Side-chain replacements in a minibinder against a Shewanella Fis family protein

The binder covered a surface made of a helix and the neighbouring edge of a beta sheet on its target, a putative transcriptional regulator of the Fis family from Shewanella. The third strand of this 90-residue minibinder paired with that edge through backbone hydrogen bonds, while its second strand faced the target helix and its second helix lay against the sheet. All structures here were predicted, and the outcomes came from scoring their interfaces rather than from experiment.

Target sequence: MRKTDKKIDNAIRLALTQVCEALKDEVEGFIWLTHSVNFSQGLDSLVITFMFESQALLDKANSEQQTLQMIALAQASLEMENICLANPKKQCRFKVND

Starting binder: NEEENENFRKGYEEEEARRLIERLAELIREKRERLKVRAFGRKDEKGRLWVSLEPAPGNVTFYLGPVEPEHHKKALRYVIREFEEFLAAQ

Predicted starting complex, target first:
Amino acid sequence: MRKTDKKIDNAIRLALTQVCEALKDEVEGFIWLTHSVNFSQGLDSLVITFMFESQALLDKANSEQQTLQMIALAQASLEMENICLANPKKQCRFKVND
Amino acid sequence: NEEENENFRKGYEEEEARRLIERLAELIREKRERLKVRAFGRKDEKGRLWVSLEPAPGNVTFYLGPVEPEHHKKALRYVIREFEEFLAAQ
């Protein structure tokens, strides 16, 4: 991993830690997030996955537009670290841990 | 690094969590030379779990966390399953 990639990696972790902390008390059923990035392909490869406890709770969050709010929060938090998501809706995913 | 991994193992007293950690370490060791995968786990000062899987340079890096204590076993099972499926696909 390049030295500059490590700096970007640390910035992503900082931003997404704040996202996770903000969401744990606001979005019922949200349990954790993961992210992945291929630094050889750049930040367009950054994928953020929000994990939910059940499909019912994810469906509820989606019907109340909370999933859109979760994407917006991740985008805004990364932008504070000078990281721009080129395609936030494609780079954020929602899964159920069953 | 080995210090972080050792501290991670020492931070778990429950037998199931220790078995899951050892399974993850075994998977890494079995495939390390072929896939150049590095895995790290830690608990922060608030007891929250963090896991990273860092393949060789130029490959995908993966991070999970922070995970609150009540979800640690679920998170470890998730990471092991994801890692096993990745290795099986190679």

Each variant carried replacements in the binder and was compared with the baseline, meaning the best design so far.

The first replacement, A75G, removed a methyl group in the second helix that rested on target Trp32. Predicted binding was far weaker. Glycine hardly reached the ring, and binder Thr61 lost its backbone hydrogen bond to target Val37. The methyl probably filled a small space, and glycine may also have loosened the helix.

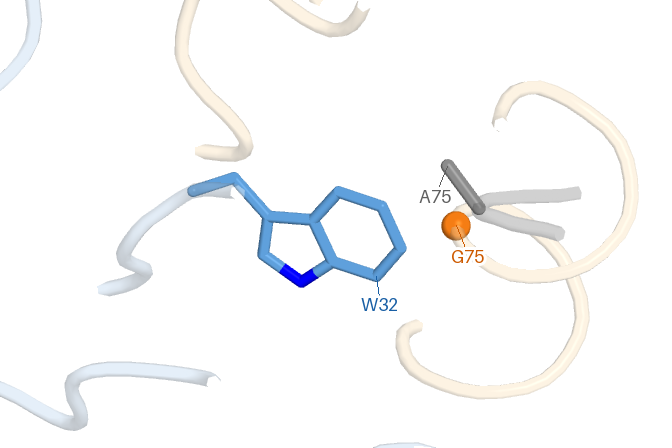
A75G beside target Trp32, with the old side chain in gray, the new one in orange and the target in blue. Dashes in these pictures mark polar contacts in a single prediction; the description keeps to bonds found in a majority of the models.

Y63A and E68D came together. Binder Tyr63 had lain against target Asp9, Arg13 and His35, hydrogen bonding to Asp9, while Glu68 formed a salt bridge with target Lys24. The variant ranked about the same and was not kept. Alanine retained the backbone bond to target His35, aspartate retained the salt bridge, and new hydrogen bonds to target Arg13 and Phe39 may have offset the missing ring.

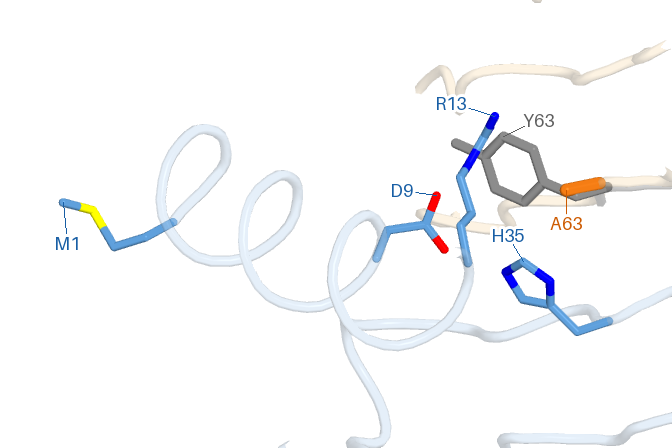
Y63A with target Met1, Asp9, Arg13 and His35.

In the third strand, V60T and F62N replaced a valine touching target Asn38 and a phenylalanine touching target Thr34. Predicted binding was stronger, and the pair entered the baseline. Thr60 stayed on target Asn38, while Asn62 settled against target Ser36. Elsewhere, binder Lys46 gained a salt bridge to target Glu21, Leu53 reached target Thr34, and Trp50 moved from target Thr17 to Arg13. Polar side chains plausibly suited this polar stretch, although neither replacement could be credited alone.

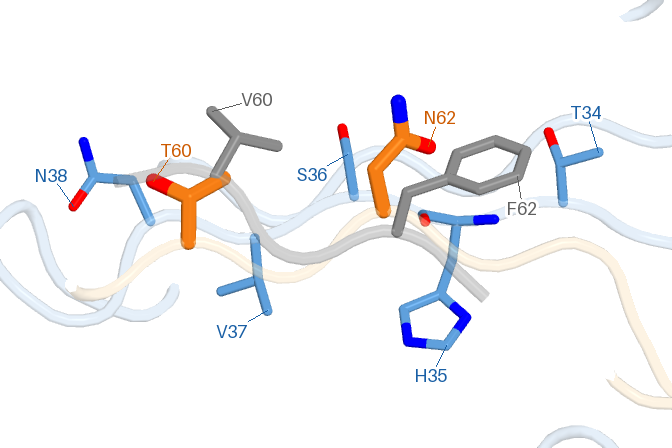
V60T and F62N along target Thr34, His35, Ser36, Val37 and Asn38.

H71L changed a histidine in the second helix that sat against target Ile31 and Trp32. It ranked worse than the new baseline. Leucine touched both residues too, so the local contacts did not explain the result, though binder Leu53 and Asn59 lost contacts farther away.

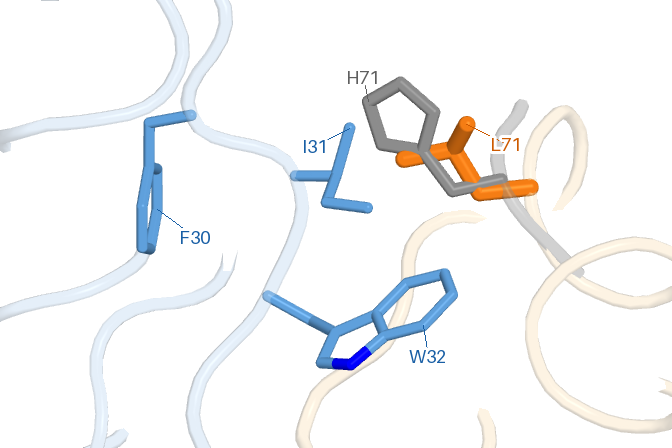
H71L with target Phe30, Ile31 and Trp32.

N59Q lengthened a loop residue that hydrogen bonded to target Asp5 and held target Phe39 through both packing and a backbone bond. The replacement was predicted to destabilize the complex. Glutamine only grazed target Val37 and Asn38, and binder Thr60 and Asn62 lost their packing, suggesting that the longer side chain disturbed the start of the strand.

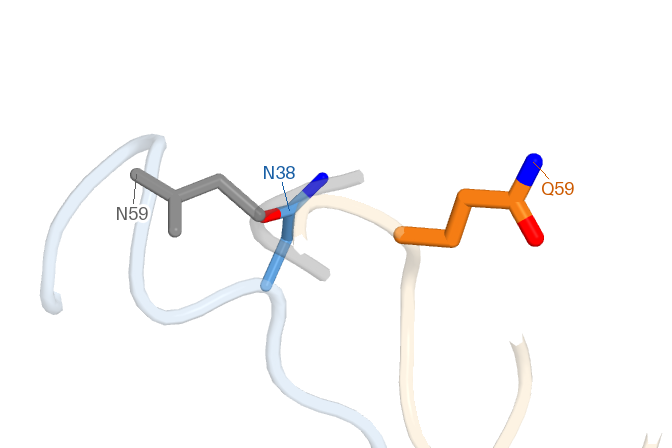
N59Q near target Asn38, with the old binder laid onto the new pose.

The next variant combined N59K, at the same asparagine beside target Asp5 and Phe39, with N62Y, at the residue on target Ser36. It was inferior by the score. Lys59 kept only the backbone bond to target Phe39, while Tyr62 spread over target Thr34 and Ser36. The contacts recently gained by binder Lys46, Trp50 and Leu53 disappeared, which may have outweighed the ring's added packing.

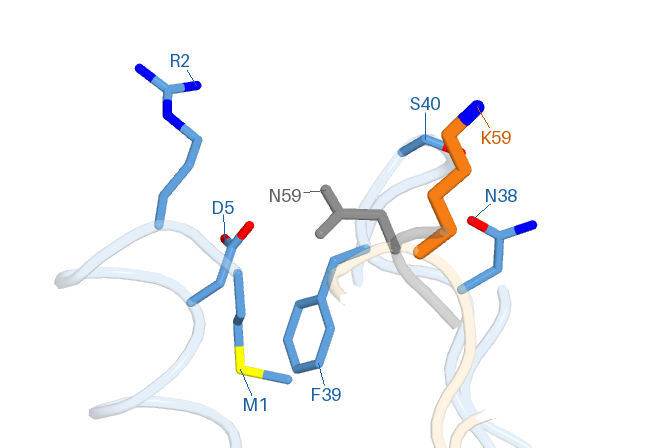
N59K with target Met1, Arg2, Asp5, Asn38, Phe39 and Ser40.

F8W enlarged a loop residue near the binder's amino terminus that had no consistent contact with the target. This variant ranked better, so Trp8 joined Thr60 and Asn62 in the baseline. Tryptophan made no consistent contact either, leaving the gain unexplained by the interface. An effect on the binder's own fold was one possibility.

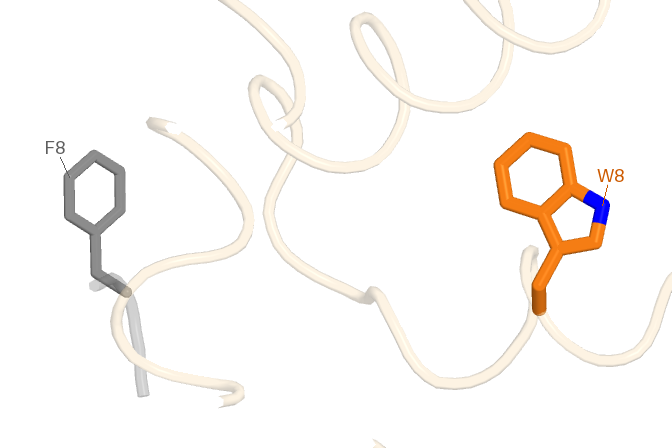
F8W, with the old binder laid onto the new pose and no target residue near enough to draw.

W50H and H71L altered the tryptophan on target Arg13 and the histidine on target Ile31 and Trp32. Together they gave weaker predicted binding. His50 merely brushed target Thr17, and Leu71 held only target Ile31. A tryptophan ring can offer arginine a broad, electron-rich face, so its loss may have mattered, but H71L had already ranked worse alone.

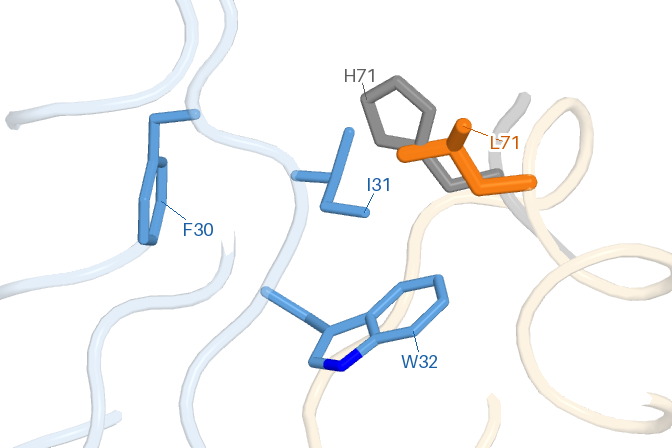
H71L beside target Phe30, Ile31 and Trp32.

N59K was then made by itself, replacing the asparagine that lay on target Phe39 and bonded to its backbone. The result ranked worse. Like glutamine before it, lysine left that partner and only skimmed target Val37 and Asn38. Long, flexible side chains seemed to fit this loop less well than asparagine.

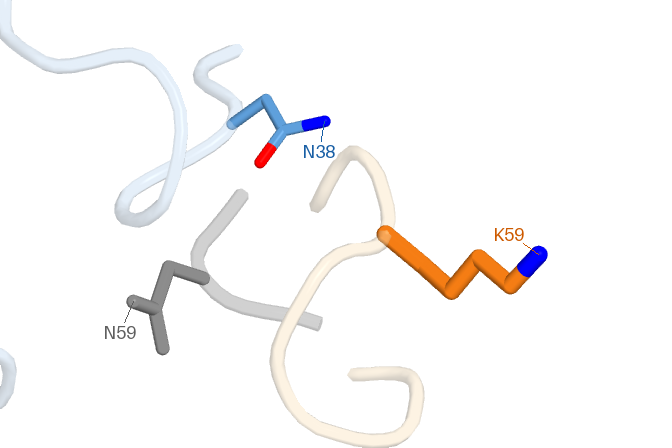
N59K near target Asn38, with the old binder superimposed on the new pose.

W50H returned alongside T60V, changing the residues on target Arg13 and Asn38 respectively. By the score, the pair was inferior to the baseline. Valine still touched target Asn38, whereas histidine found no lasting partner. That pointed toward the missing tryptophan, although the two effects were not separated.

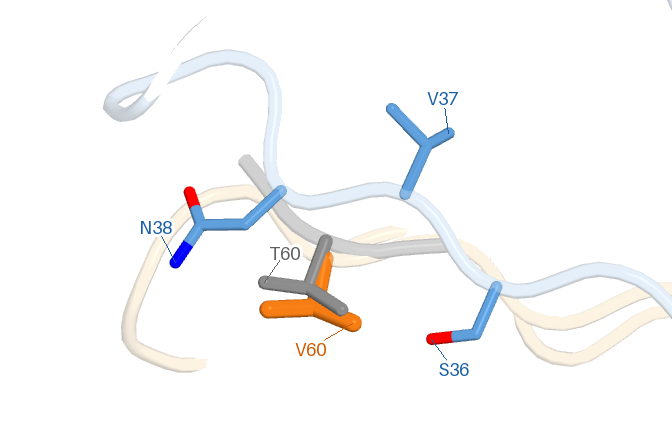
T60V with target Ser36, Val37 and Asn38.

A75I put a larger, branched side chain where alanine met target Trp32. Predicted binding became much weaker. Isoleucine still touched the ring, but binder Leu64 no longer did. Taken with the glycine variant, this suggested a space sized for a methyl group, where extra bulk crowded out a neighbour.

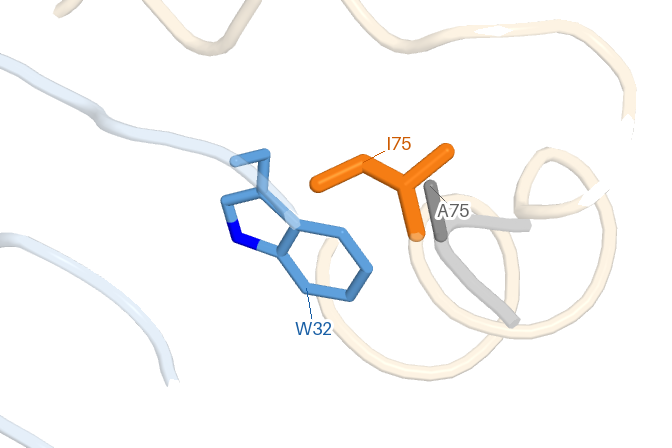
A75I against target Trp32.

With T60W, a large aromatic residue replaced the threonine on target Asn38. It ranked far worse. Trp60 reached target Met1 and Asp9 and took over the backbone bond to target Val37 from binder Thr61. Likewise, binder Gly58 replaced Asn59 as the partner of target Phe39. The strand pairing had apparently slipped by one residue at this end, at a cost that the new contacts did not repay.

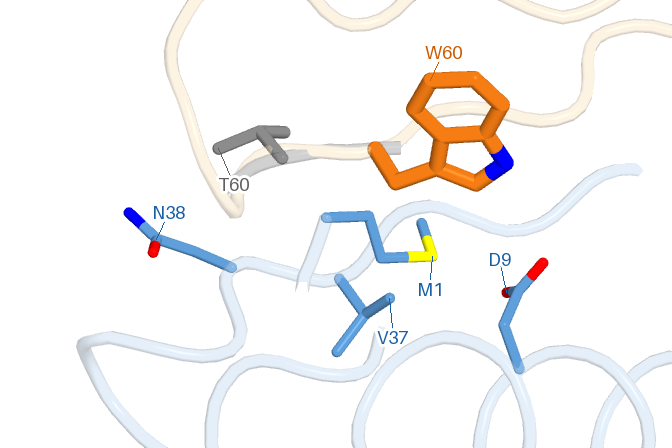
T60W with target Met1, Asp9, Val37 and Asn38.

R48H and H71F changed an arginine that formed a salt bridge with target Glu21 and the histidine on target Ile31 and Trp32. The combination was predicted to destabilize the complex greatly. Phe71 kept both partners, but His48 made only glancing contact with target Glu21 and Lys24. Histidine is shorter than arginine and mostly neutral, so the lost salt bridge was a likely contributor, though it was never tested separately.

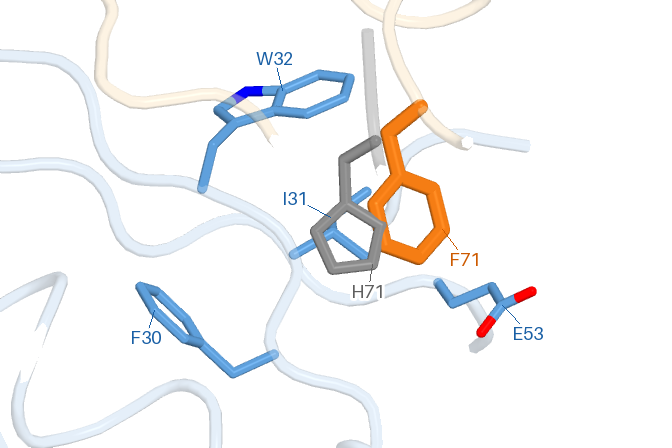
H71F with target Phe30, Ile31, Trp32 and Glu53.

Back in the third strand, N62Y and L64I replaced the asparagine on target Ser36 and a leucine spanning target Trp32 and Thr34. This variant was far inferior by the score. Tyr62 lay on target Thr34, and Ile64 kept the leucine's partners, so the contacts offered little explanation. The tyrosine's bulk or isoleucine's branch near the backbone could have strained the fit.

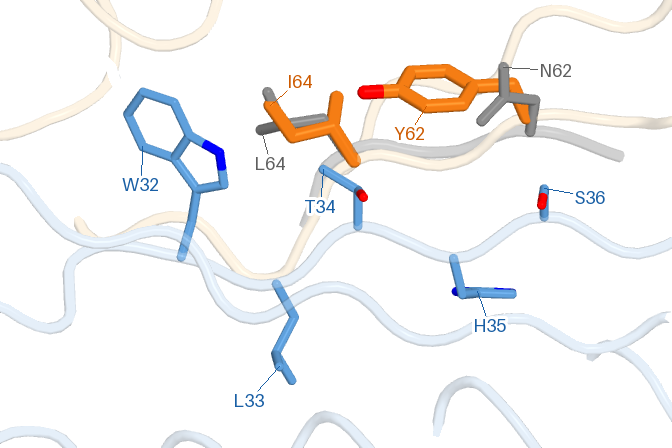
L64I and N62Y along target Trp32, Leu33, Thr34, His35 and Ser36.

N62G removed the side chain on target Ser36, while A75R put a long, charged one in place of the alanine on target Trp32. Much weaker predicted binding followed, and the binder shifted on the target. Gly62 scarcely met target Arg13 and His35, while Arg75 remained against target Trp32. Crowding at position 75 would agree with the isoleucine result, and glycine may also have made the strand too flexible.

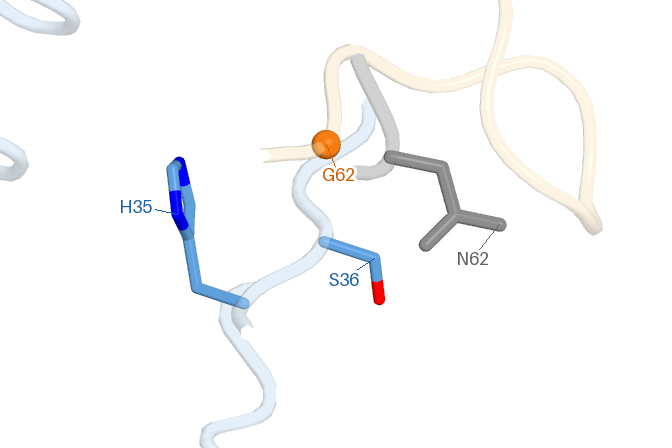
N62G with target His35 and Ser36.

Y63W and H71Y enlarged two rings, the first lying on target Asp9, Arg13 and His35 and the second on target Ile31 and Trp32. The design ranked worse. Both new residues kept those partners, with Trp63 now hydrogen bonding to target Asp9, and binder Thr61 gained contacts with target Met1 and Asp9. Nothing in these local changes clearly accounted for the decline.

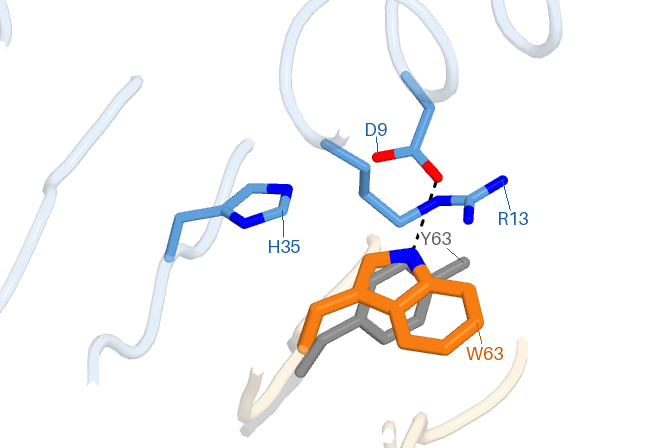
Y63W with target Asp9, Arg13 and His35.

V67M lengthened a loop valine that rested against target Trp32. It was predicted to destabilize the complex substantially. Methionine still touched the ring, but binder Trp50 came off target Arg13. The compact valine may have seated this loop in a way that a longer chain could not.

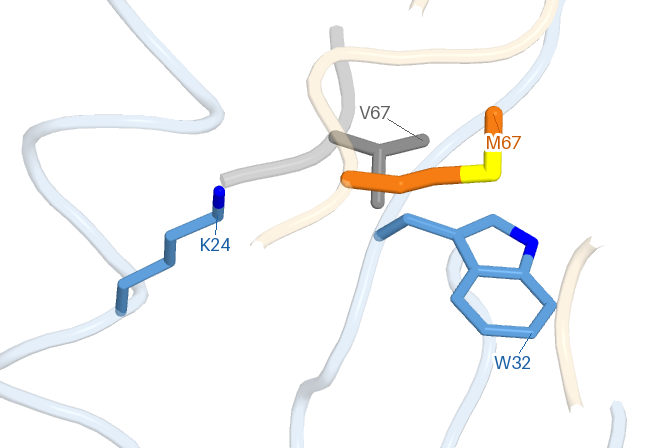
V67M with target Lys24 and Trp32.

V67S and Y78Q placed polar residues at that same valine on target Trp32 and at a helix tyrosine covering target Trp32 and Met51. The variant ranked far worse, with the binder in an altered position. Ser67 hydrogen bonded to target Glu21 and Lys24, Gln78 turned to target Asn97, and the strand pairing slipped. The new hydrogen bonds probably could not make up for the lost hydrophobic cover on target Trp32.

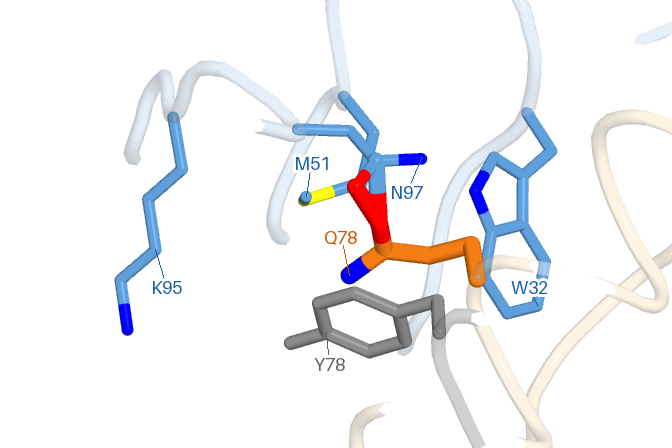
Y78Q with target Trp32, Met51, Lys95 and Asn97.

W50V exchanged the second-strand tryptophan on target Arg13 for a small, branched residue. Predicted binding was far weaker. Valine had no sustained contact with the target, and binder Asn62 left target Ser36. As with histidine at this position, the smaller side chain seemed unable to span the gap to the target helix.

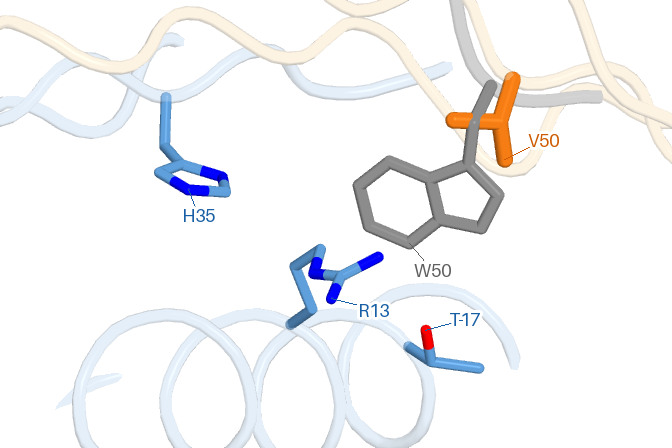
W50V with target Arg13, Thr17 and His35.

The best design overall carried F8W, V60T and F62N. It ranked far better than the starting binder, and its interface was predicted with confidence.

Final binder: NEEENENWRKGYEEEEARRLIERLAELIREKRERLKVRAFGRKDEKGRLWVSLEPAPGNTTNYLGPVEPEHHKKALRYVIREFEEFLAAQ

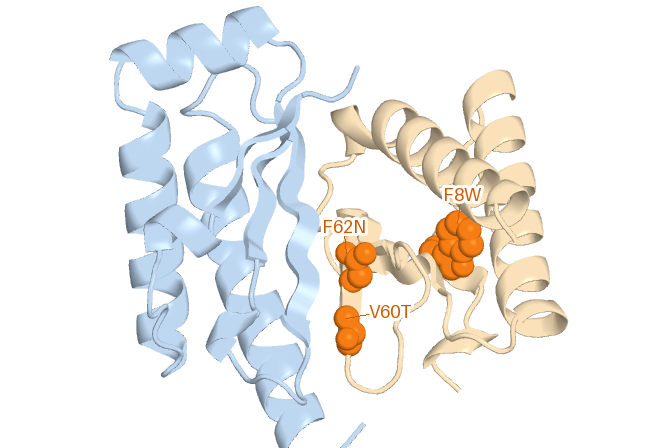
The final complex, with the target in pale blue, the binder in pale orange and the side chains changed from the start as orange spheres.

Against this target, the predictions favored a binder that extended the sheet, with the backbones of binder Asn59, Thr61, Tyr63 and Gly65 bonded to target Phe39, Val37, His35 and Leu33. Along that edge they preferred asparagine at position 59 and the small polar pair Thr60 and Asn62, while the Tyr63 ring was dispensable in the one combination that removed it. Binder Leu53 lost its contact with target Thr34 in every poorer variant after that contact appeared, which may have reflected overall seating more than a specific cause. Trp8 was favored for reasons the contacts did not reveal.

Around target Trp32, the predictions favored a close fit from binder Leu64, Val67, His71, Ala75 and Tyr78, with single replacements supporting valine at 67, histidine at 71 and alanine at 75. Facing the target helix, they favored a large aromatic residue at position 50 for target Arg13 and, less certainly, arginine at 48 for target Glu21, while either acidic residue at 68 reached target Lys24. The changes to avoid were longer side chains at 59 or 67, bulk at 60 and probably 62, a smaller residue at 50, and replacements that crowded or uncovered target Trp32.